# Designing a minibinder against an EthD domain-containing protein

How can a small protein cover greasy side chains without stranding the charged ones beside them? This site, on an EthD domain-containing protein from Agaricomycetes, mixes aromatic and aliphatic residues with acids and bases. Burying nonpolar surface is generally favorable, but a charge taken out of water needs a new partner.

Target sequence: MTIRLLCFIKRLPGVSFEDFDHHWKNTHGRLVMTLSPIVEGRIKYIQLHCNAQSNALLQSATLPVMAYDGIAEFHAETVEEVLEMFGSKEYQEKVAFDEAALGFDRMAVQVMVGESHIPEPATK

Starting minibinder, 65 residues: MTRRQRRQVARLKRQAARLRARIERRGSPTPREYREYDRIVDELKRISLEAFDRGDRSFIYIFAI

Predicted complex (target, then binder):
């Protein structure tokens, strides 16, 4: 059974989306990809980046668009595996130093854990 | 965490929330406000990591993104 742990991310006020998005995609995410649980395939890491044009279109149609800038996803067999990676010395040595450069609101992170399910089509 | 650490965490979270509200009302932080927020968050992270190293998972304030 595979769980998905989602971290919903918001920038600090005054941080440009472009700077956050570019750094997260091209620098920070590449550091995360070097972590041994991810390299070894025990944890799958996916970044969902806010699409500003699409969100603006939805807002003009009065849909309630969430005010997050992105979602980091971690897929693993257990939540405990993901938490151990977050608290690991490897994370602190390879990744943690770059957190300040991102300018995300570390107090505003929201977390959800779920499991994927693909329903069968209804018959008749 | 100890009772003392739990009180410290609660205090730090309130300080951060007040600072964030002030920043939001103004629309952007000053450099001093950025440094103050970072100090508060780093202290929360330090407390979380110390507990984590002892096997205490009751306060997780370490996130990868």
């Amino acid at each position: 059974m595979t769980i998905r742990l989602l971290c919903f991310i918001k920038r600090l006020p005054g941080v440009s989306f472009e700077d956050f998005d570019h750094h997260w995609k091209n620098t920070h995410g590449r550091l995360v990809m070097t972590l041994s649980p991810i390299v070894e395939g025990r944890i799958k890491y996916i970044q969902l980046h806010c699409n500003a044009q699409s969100n603006a279109l939805l807002q003009s149609a009065t849909l309630p668009v969430m005010a997050y800038d992105g979602i980091a996803e971690f897929h693993a067999e257990t939540v405990e595996e993901v938490l151990e990676m977050f608290g690991s010395k490897e994370y602190q040595e390879k990744v943690a130093f770059d957190e300040a450069a991102l300018g995300f609101d570390r107090m505003a992170v929201q977390v959800m854990v779920g499991e994927s399910h693909i329903p069968e089509p209804a018959t008749k | 965490m100890t009772r003392r650490q739990r009180r410290q965490v609660a205090r730090l979270k309130r300080q951060a929330a007040r600072l964030r509200a002030r920043i939001e009302r103004r629309g952007s932080p000053t450099p001093r406000e950025y440094r103050e927020y970072d100090r508060i968050v780093d202290e929360l992270k330090r407390i979380s990591l110390e507990a984590f190293d002892r096997g205490d998972r009751s306060f997780i304030y370490i996130f990868a993104i």

All structures and binding outcomes here come from computation, and none has been measured. The starting design has no reliably predicted position on the target. Each trial makes one substitution in the best design so far and is compared with that design.

## Trial 1: D38N

What happens when an aspartate in the binder's second helix becomes a neutral amide?

Result: D38N ranks far better and is carried forward. The binder now takes a defined position, with N38 resting against target A100 and hydrogen bonding to target R106. Asparagine offers hydrogen bonds without the cost of burying a charge, which may explain the gain, although there is no reliable earlier structure to compare.

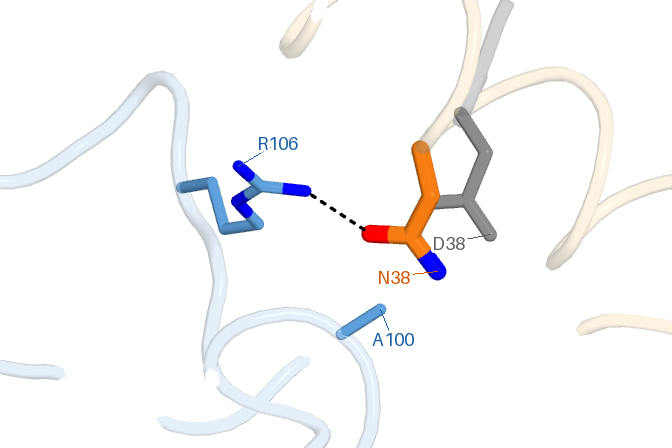
D38N beside target A100 and R106, with the old side chain gray, the new one orange and target residues blue. Each close-up shows one of several predicted models, with close polar atoms joined by dashes; the discussion ignores those that don't recur across predictions.

## Trial 2: D42W

How does tryptophan compare with aspartate one turn further along that helix?

Result: D42W is predicted to diminish binding, so D42 stays. The aspartate forms a salt bridge with target R106, despite lying near the like charge of target E99. Tryptophan finds no lasting partner, and binder Y34 loses target A100 and G103. New contacts elsewhere, including binder F52 with target G87, apparently do not compensate.

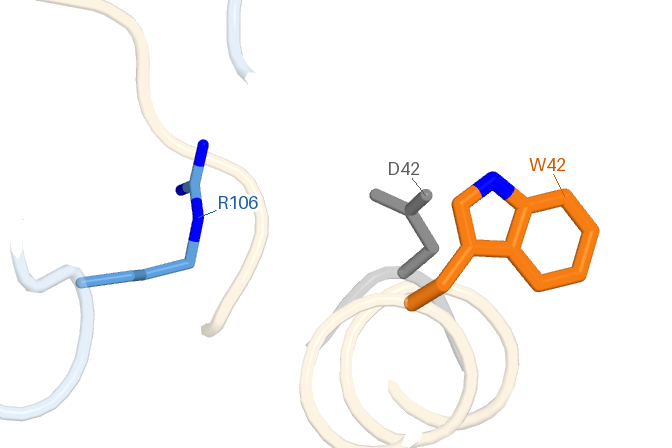
D42W shown with target R106.

## Trial 3: S28M

What does methionine do in the loop between the binder's helices?

Result: With S28M, predicted binding is essentially unchanged, and serine is retained. Both side chains only graze target P13 and G14, which probably explains the indifference. Binder Y34 stops packing against target G103, and binder R57 loses its salt bridge to target E80, without evident cost.

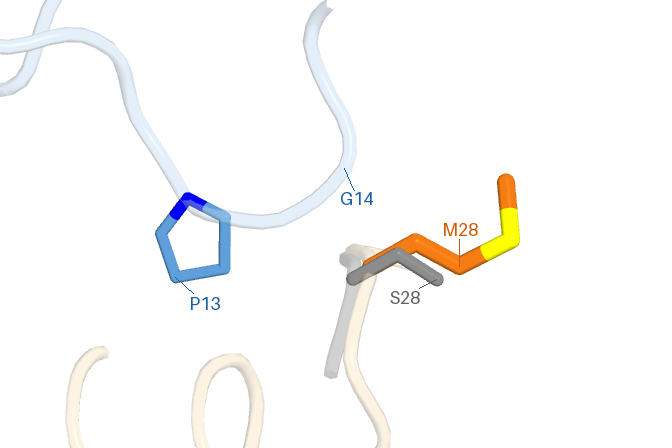
S28M shown with target P13 and G14.

## Trial 4: N38R

What follows when binder position 38 takes a long, positive side chain?

Result: N38R comes out behind in the prediction, and N38 remains. Arginine still touches target A100 but lacks the hydrogen bond to target R106, while binder Y34 loses target A100 and G103. Asparagine outranks both charged residues tried here, suggesting that a compact, neutral hydrogen-bond acceptor suits this spot.

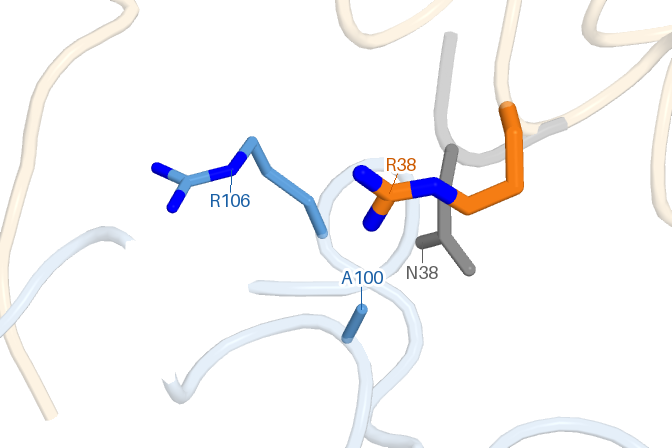
N38R shown with target A100 and R106.

## Trial 5: R20N

How does the design respond to asparagine in place of a first-helix arginine?

Result: R20N ranks far worse and is discarded. Binder R20 lies against target P13 and D105 and forms a salt bridge with the latter. After the substitution, the binder can no longer be placed with confidence. Asparagine presumably lacks the reach and charge to secure this target loop.

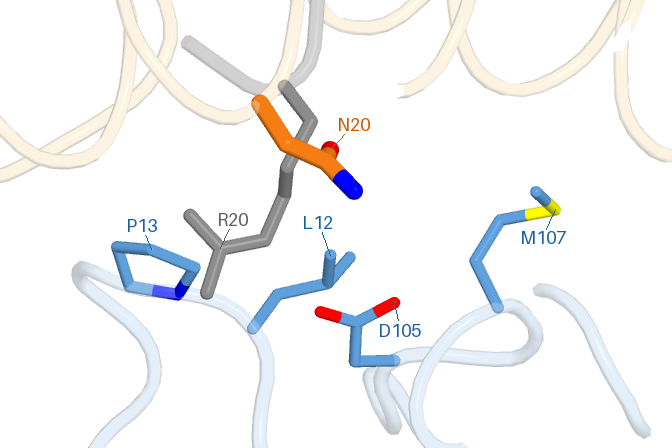
R20N shown with target L12, P13, D105 and M107.

## Trial 6: V41A

What is the effect of trimming a second-helix valine to alanine?

Result: V41A is predicted to boost binding and is kept. Valine touches target R106 and M107, whereas alanine here touches only R106. Binder Y37, I40 and F63 gain packing against target D105, M107 and R106, respectively. The smaller residue may let its neighbors settle closer, outweighing losses such as the hydrogen bond from binder Y37 to the target M107 backbone.

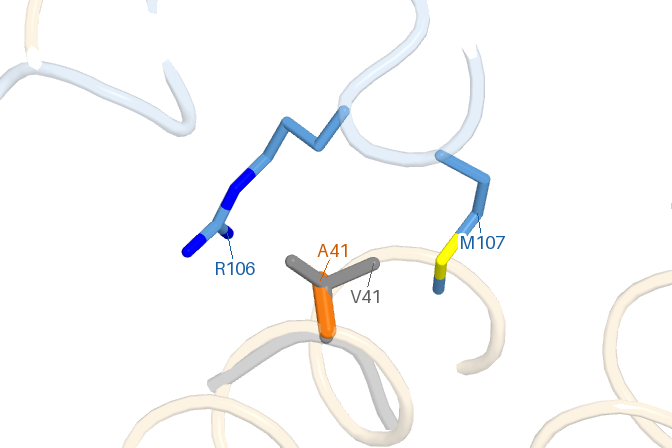
V41A shown with target R106 and M107.

## Trial 7: I40D

What if the neighboring isoleucine becomes an acid?

Result: I40D reduces predicted binding, so isoleucine stays. Binder I40 sits against target M107, which aspartate hardly reaches. Binder Y37 also loses its packing with target D105, although binder E24 gains target P13. A short, charged side chain is probably a poor cover for nonpolar methionine.

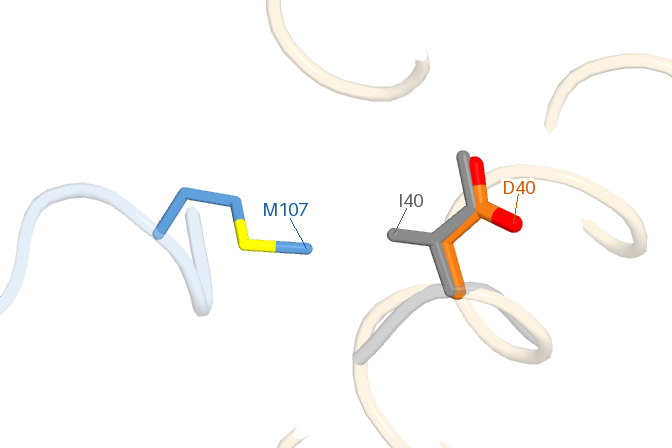
I40D shown with target M107.

## Trial 8: D42F

How does phenylalanine fare at binder position 42, now that alanine is next door?

Result: D42F comes out far behind in the prediction and is dropped. The salt bridge to target R106 disappears, and the ring makes no consistent contact. Binder R20 loses target P13, and binder Y34 loses target A100 and G103, while binder F52 and Y61 gain contacts. Both aromatics tried here rank below aspartate, pointing to the value of the charge pair.

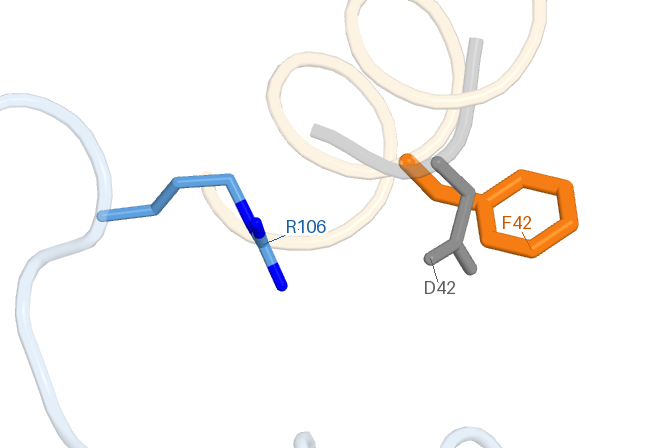
D42F shown with target R106.

## Trial 9: I65F

What happens when the binder's C-terminal residue becomes aromatic?

Result: I65F makes the modelled interaction much weaker and is not kept. Isoleucine nestles among target I9, W24, L102 and F104, with backbone hydrogen bonds to target W24 and Y45. Phenylalanine keeps those bonds but exchanges packing against W24 and L102 for target E99 and V109. Binder F63 also loses target F86 and F104, so the larger ring seems to unsettle the tail.

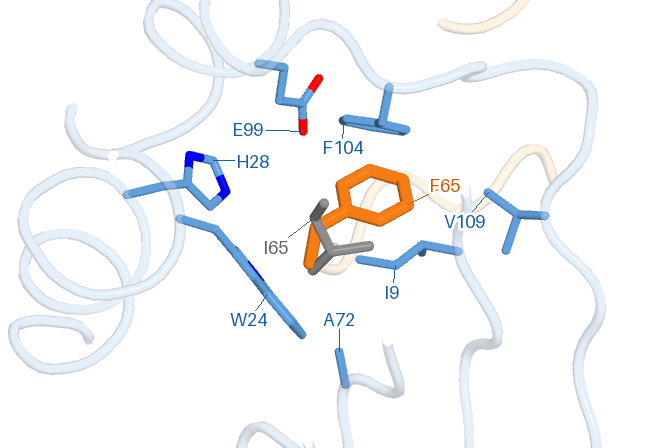
I65F shown with target I9, W24, H28, A72, E99, F104 and V109.

## Trial 10: Y61F

What does removing a hydroxyl from the binder's tail do?

Result: Y61F improves predicted binding and joins the best design so far. Tyrosine hydrogen bonds to the backbone of target R106, while phenylalanine instead leans against target M107. Nonpolar contact with methionine appears to be worth more here than a hydrogen bond that must compete with water.

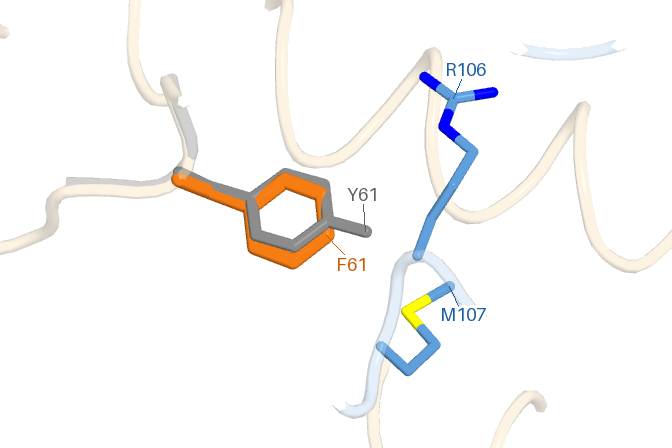
Y61F shown with target R106 and M107.

## Trial 11: A64H

How does histidine compare with alanine near the binder's C-terminus?

Result: A64H ranks far worse, and alanine remains. Both residues touch target F86 and Y91, and histidine adds hydrogen bonds to target Y91 and E99. However, binder F63 leaves target F104, R106 and V109 and meets V111. The extra bulk may displace the tail at a cost that the new bonds cannot repay.

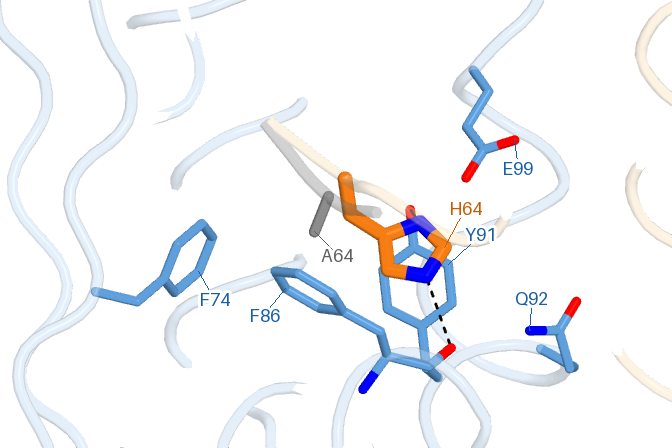
A64H shown with target F74, F86, Y91, Q92 and E99.

## Trial 12: A16F

What comes of enlarging a first-helix alanine to phenylalanine?

Result: A16F is predicted to diminish binding sharply and is set aside. Either residue contacts target M107, but with the ring present, binder Y37 and I40 both lose that methionine. Binder E24 gains target P13, and Y37 gains a hydrogen bond to the target R106 backbone. Phenylalanine probably crowds out neighbors that together cover M107 better.

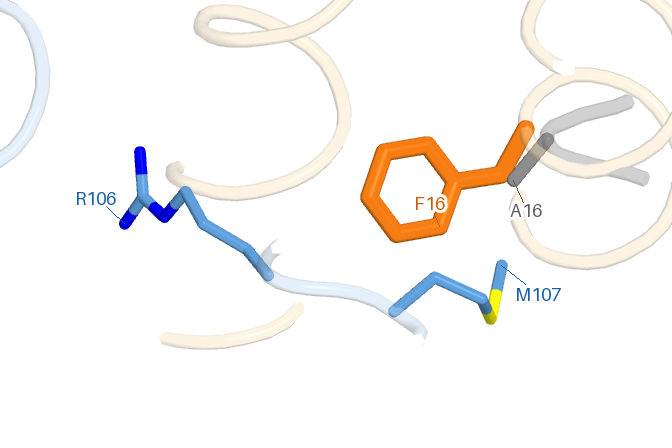
A16F shown with target R106 and M107.

## Trial 13: I23V

What changes when a first-helix isoleucine is shortened by one carbon?

Result: With I23V, predicted binding is greatly reduced, so I23 stays. Valine still touches target P13, as isoleucine does, but binder R20 loses its contact with that proline. Isoleucine may help seat the helix, though this small contact change does not fully explain so large a drop.

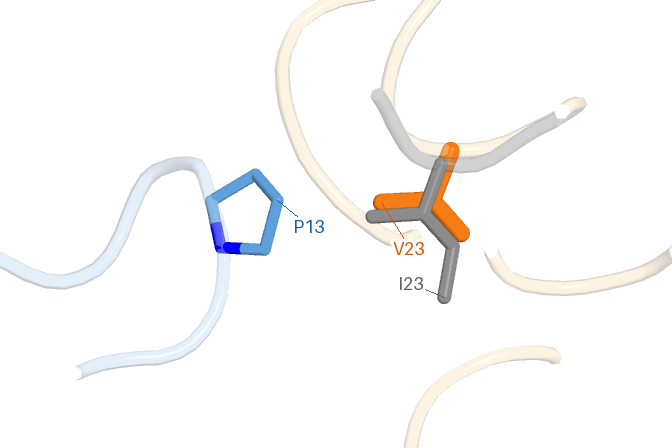
I23V shown with target P13.

## Trial 14: I65P

How does proline behave at the binder's C-terminus?

Result: The modelled interaction gets weaker with I65P, and isoleucine is retained. Proline preserves the backbone hydrogen bonds and the contacts with target I9, L102 and F104, but packs against target H28 instead of W24. Binder F63 loses target F104 and R106. Both replacements tried here give up W24 packing, suggesting that isoleucine's shape matters as well as its greasiness.

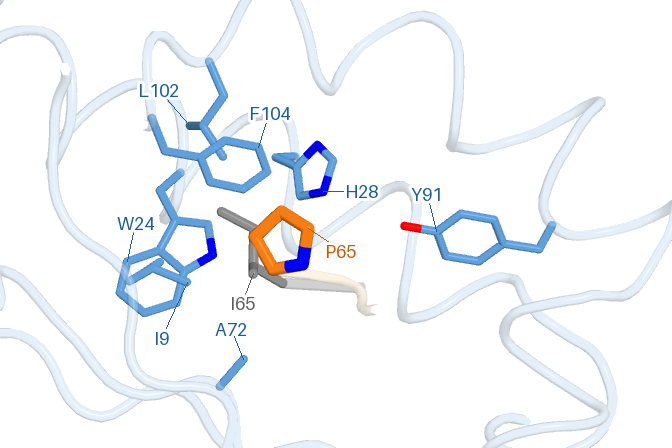
I65P shown with target I9, W24, H28, A72, Y91, L102 and F104.

## Trial 15: F63D

What if a phenylalanine in the binder's tail becomes aspartate?

Result: F63D comes out ahead in the prediction and is carried forward. Aspartate gives up target F86 and V109, keeps F104 and R106, and adds a salt bridge to R106. That pairing plausibly outweighs the nearby negative charge of target E99. Binder I60 and I62 also gain target L83 and V111, respectively. Binder N38 gains a hydrogen bond to the backbone of target A100, while binder Y34 stops packing against that alanine.

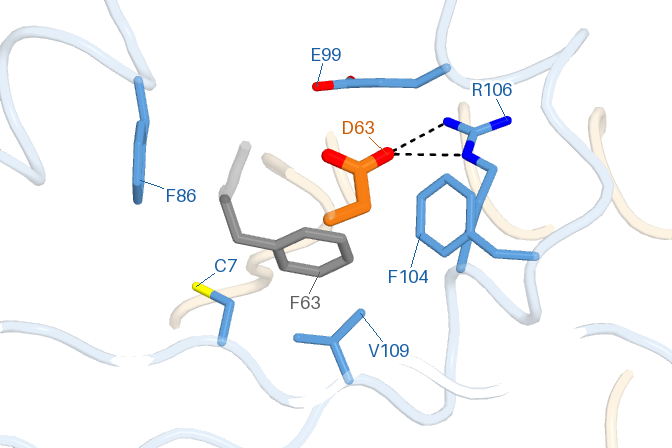
F63D shown with target C7, F86, E99, F104, R106 and V109.

## Trial 16: F61E

What does an acid do two residues earlier in the tail?

Result: F61E ranks worse, so F61 stays. The ring rests against target M107, whereas glutamate only brushes target R106 and M107 and forms no salt bridge. The substitution appears to surrender nonpolar packing without gaining a partner for its charge.

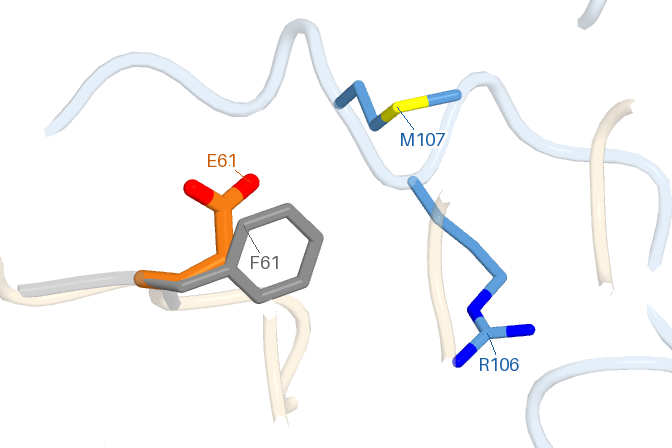
F61E shown with target R106 and M107.

## The design with D38N, V41A, Y61F and F63D

The best design overall carries these four substitutions. It ranks far better than the start, and its interface is predicted with confidence.

Final sequence: MTRRQRRQVARLKRQAARLRARIERRGSPTPREYREYNRIADELKRISLEAFDRGDRSFIFIDAI

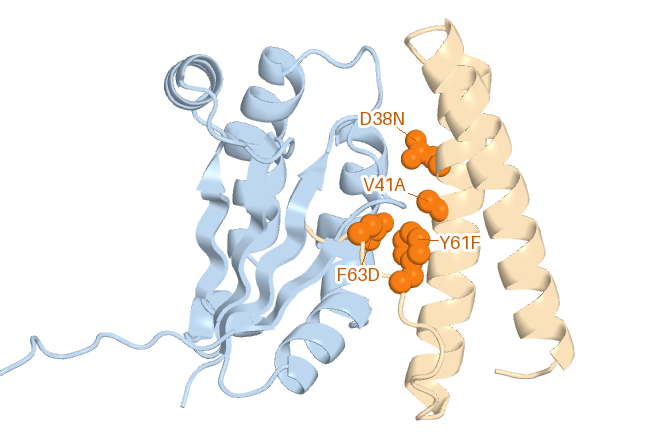
The whole final complex, with the target pale blue, the binder pale orange and side chains that differ from the start as orange spheres.

## What this target wants from a binder

The predictions favor polar partners around target R106: a neutral amide at binder position 38 and aspartates at 42 and 63. Neighboring target M107 is best served by nonpolar cover from binder I40 and F61, with small alanines at 16 and 41 apparently leaving room for it.

On the binder's first helix, they favor a long, positive R20 against target P13 and D105, with I23 beside that proline. Binder Y34 and Y37 also line the interface, although neither is varied here. At the tail, the preference is for a small A64 and a branched I65 that fits the target's hydrophobic pocket while its backbone hydrogen bonds to target W24 and Y45.

In the binder, the predictions argue against charge at 38, aromatics at 42, acids at 40 or 61, shorter residues at 20 or 23, bulk at 16 or 64, and phenylalanine or proline at 65.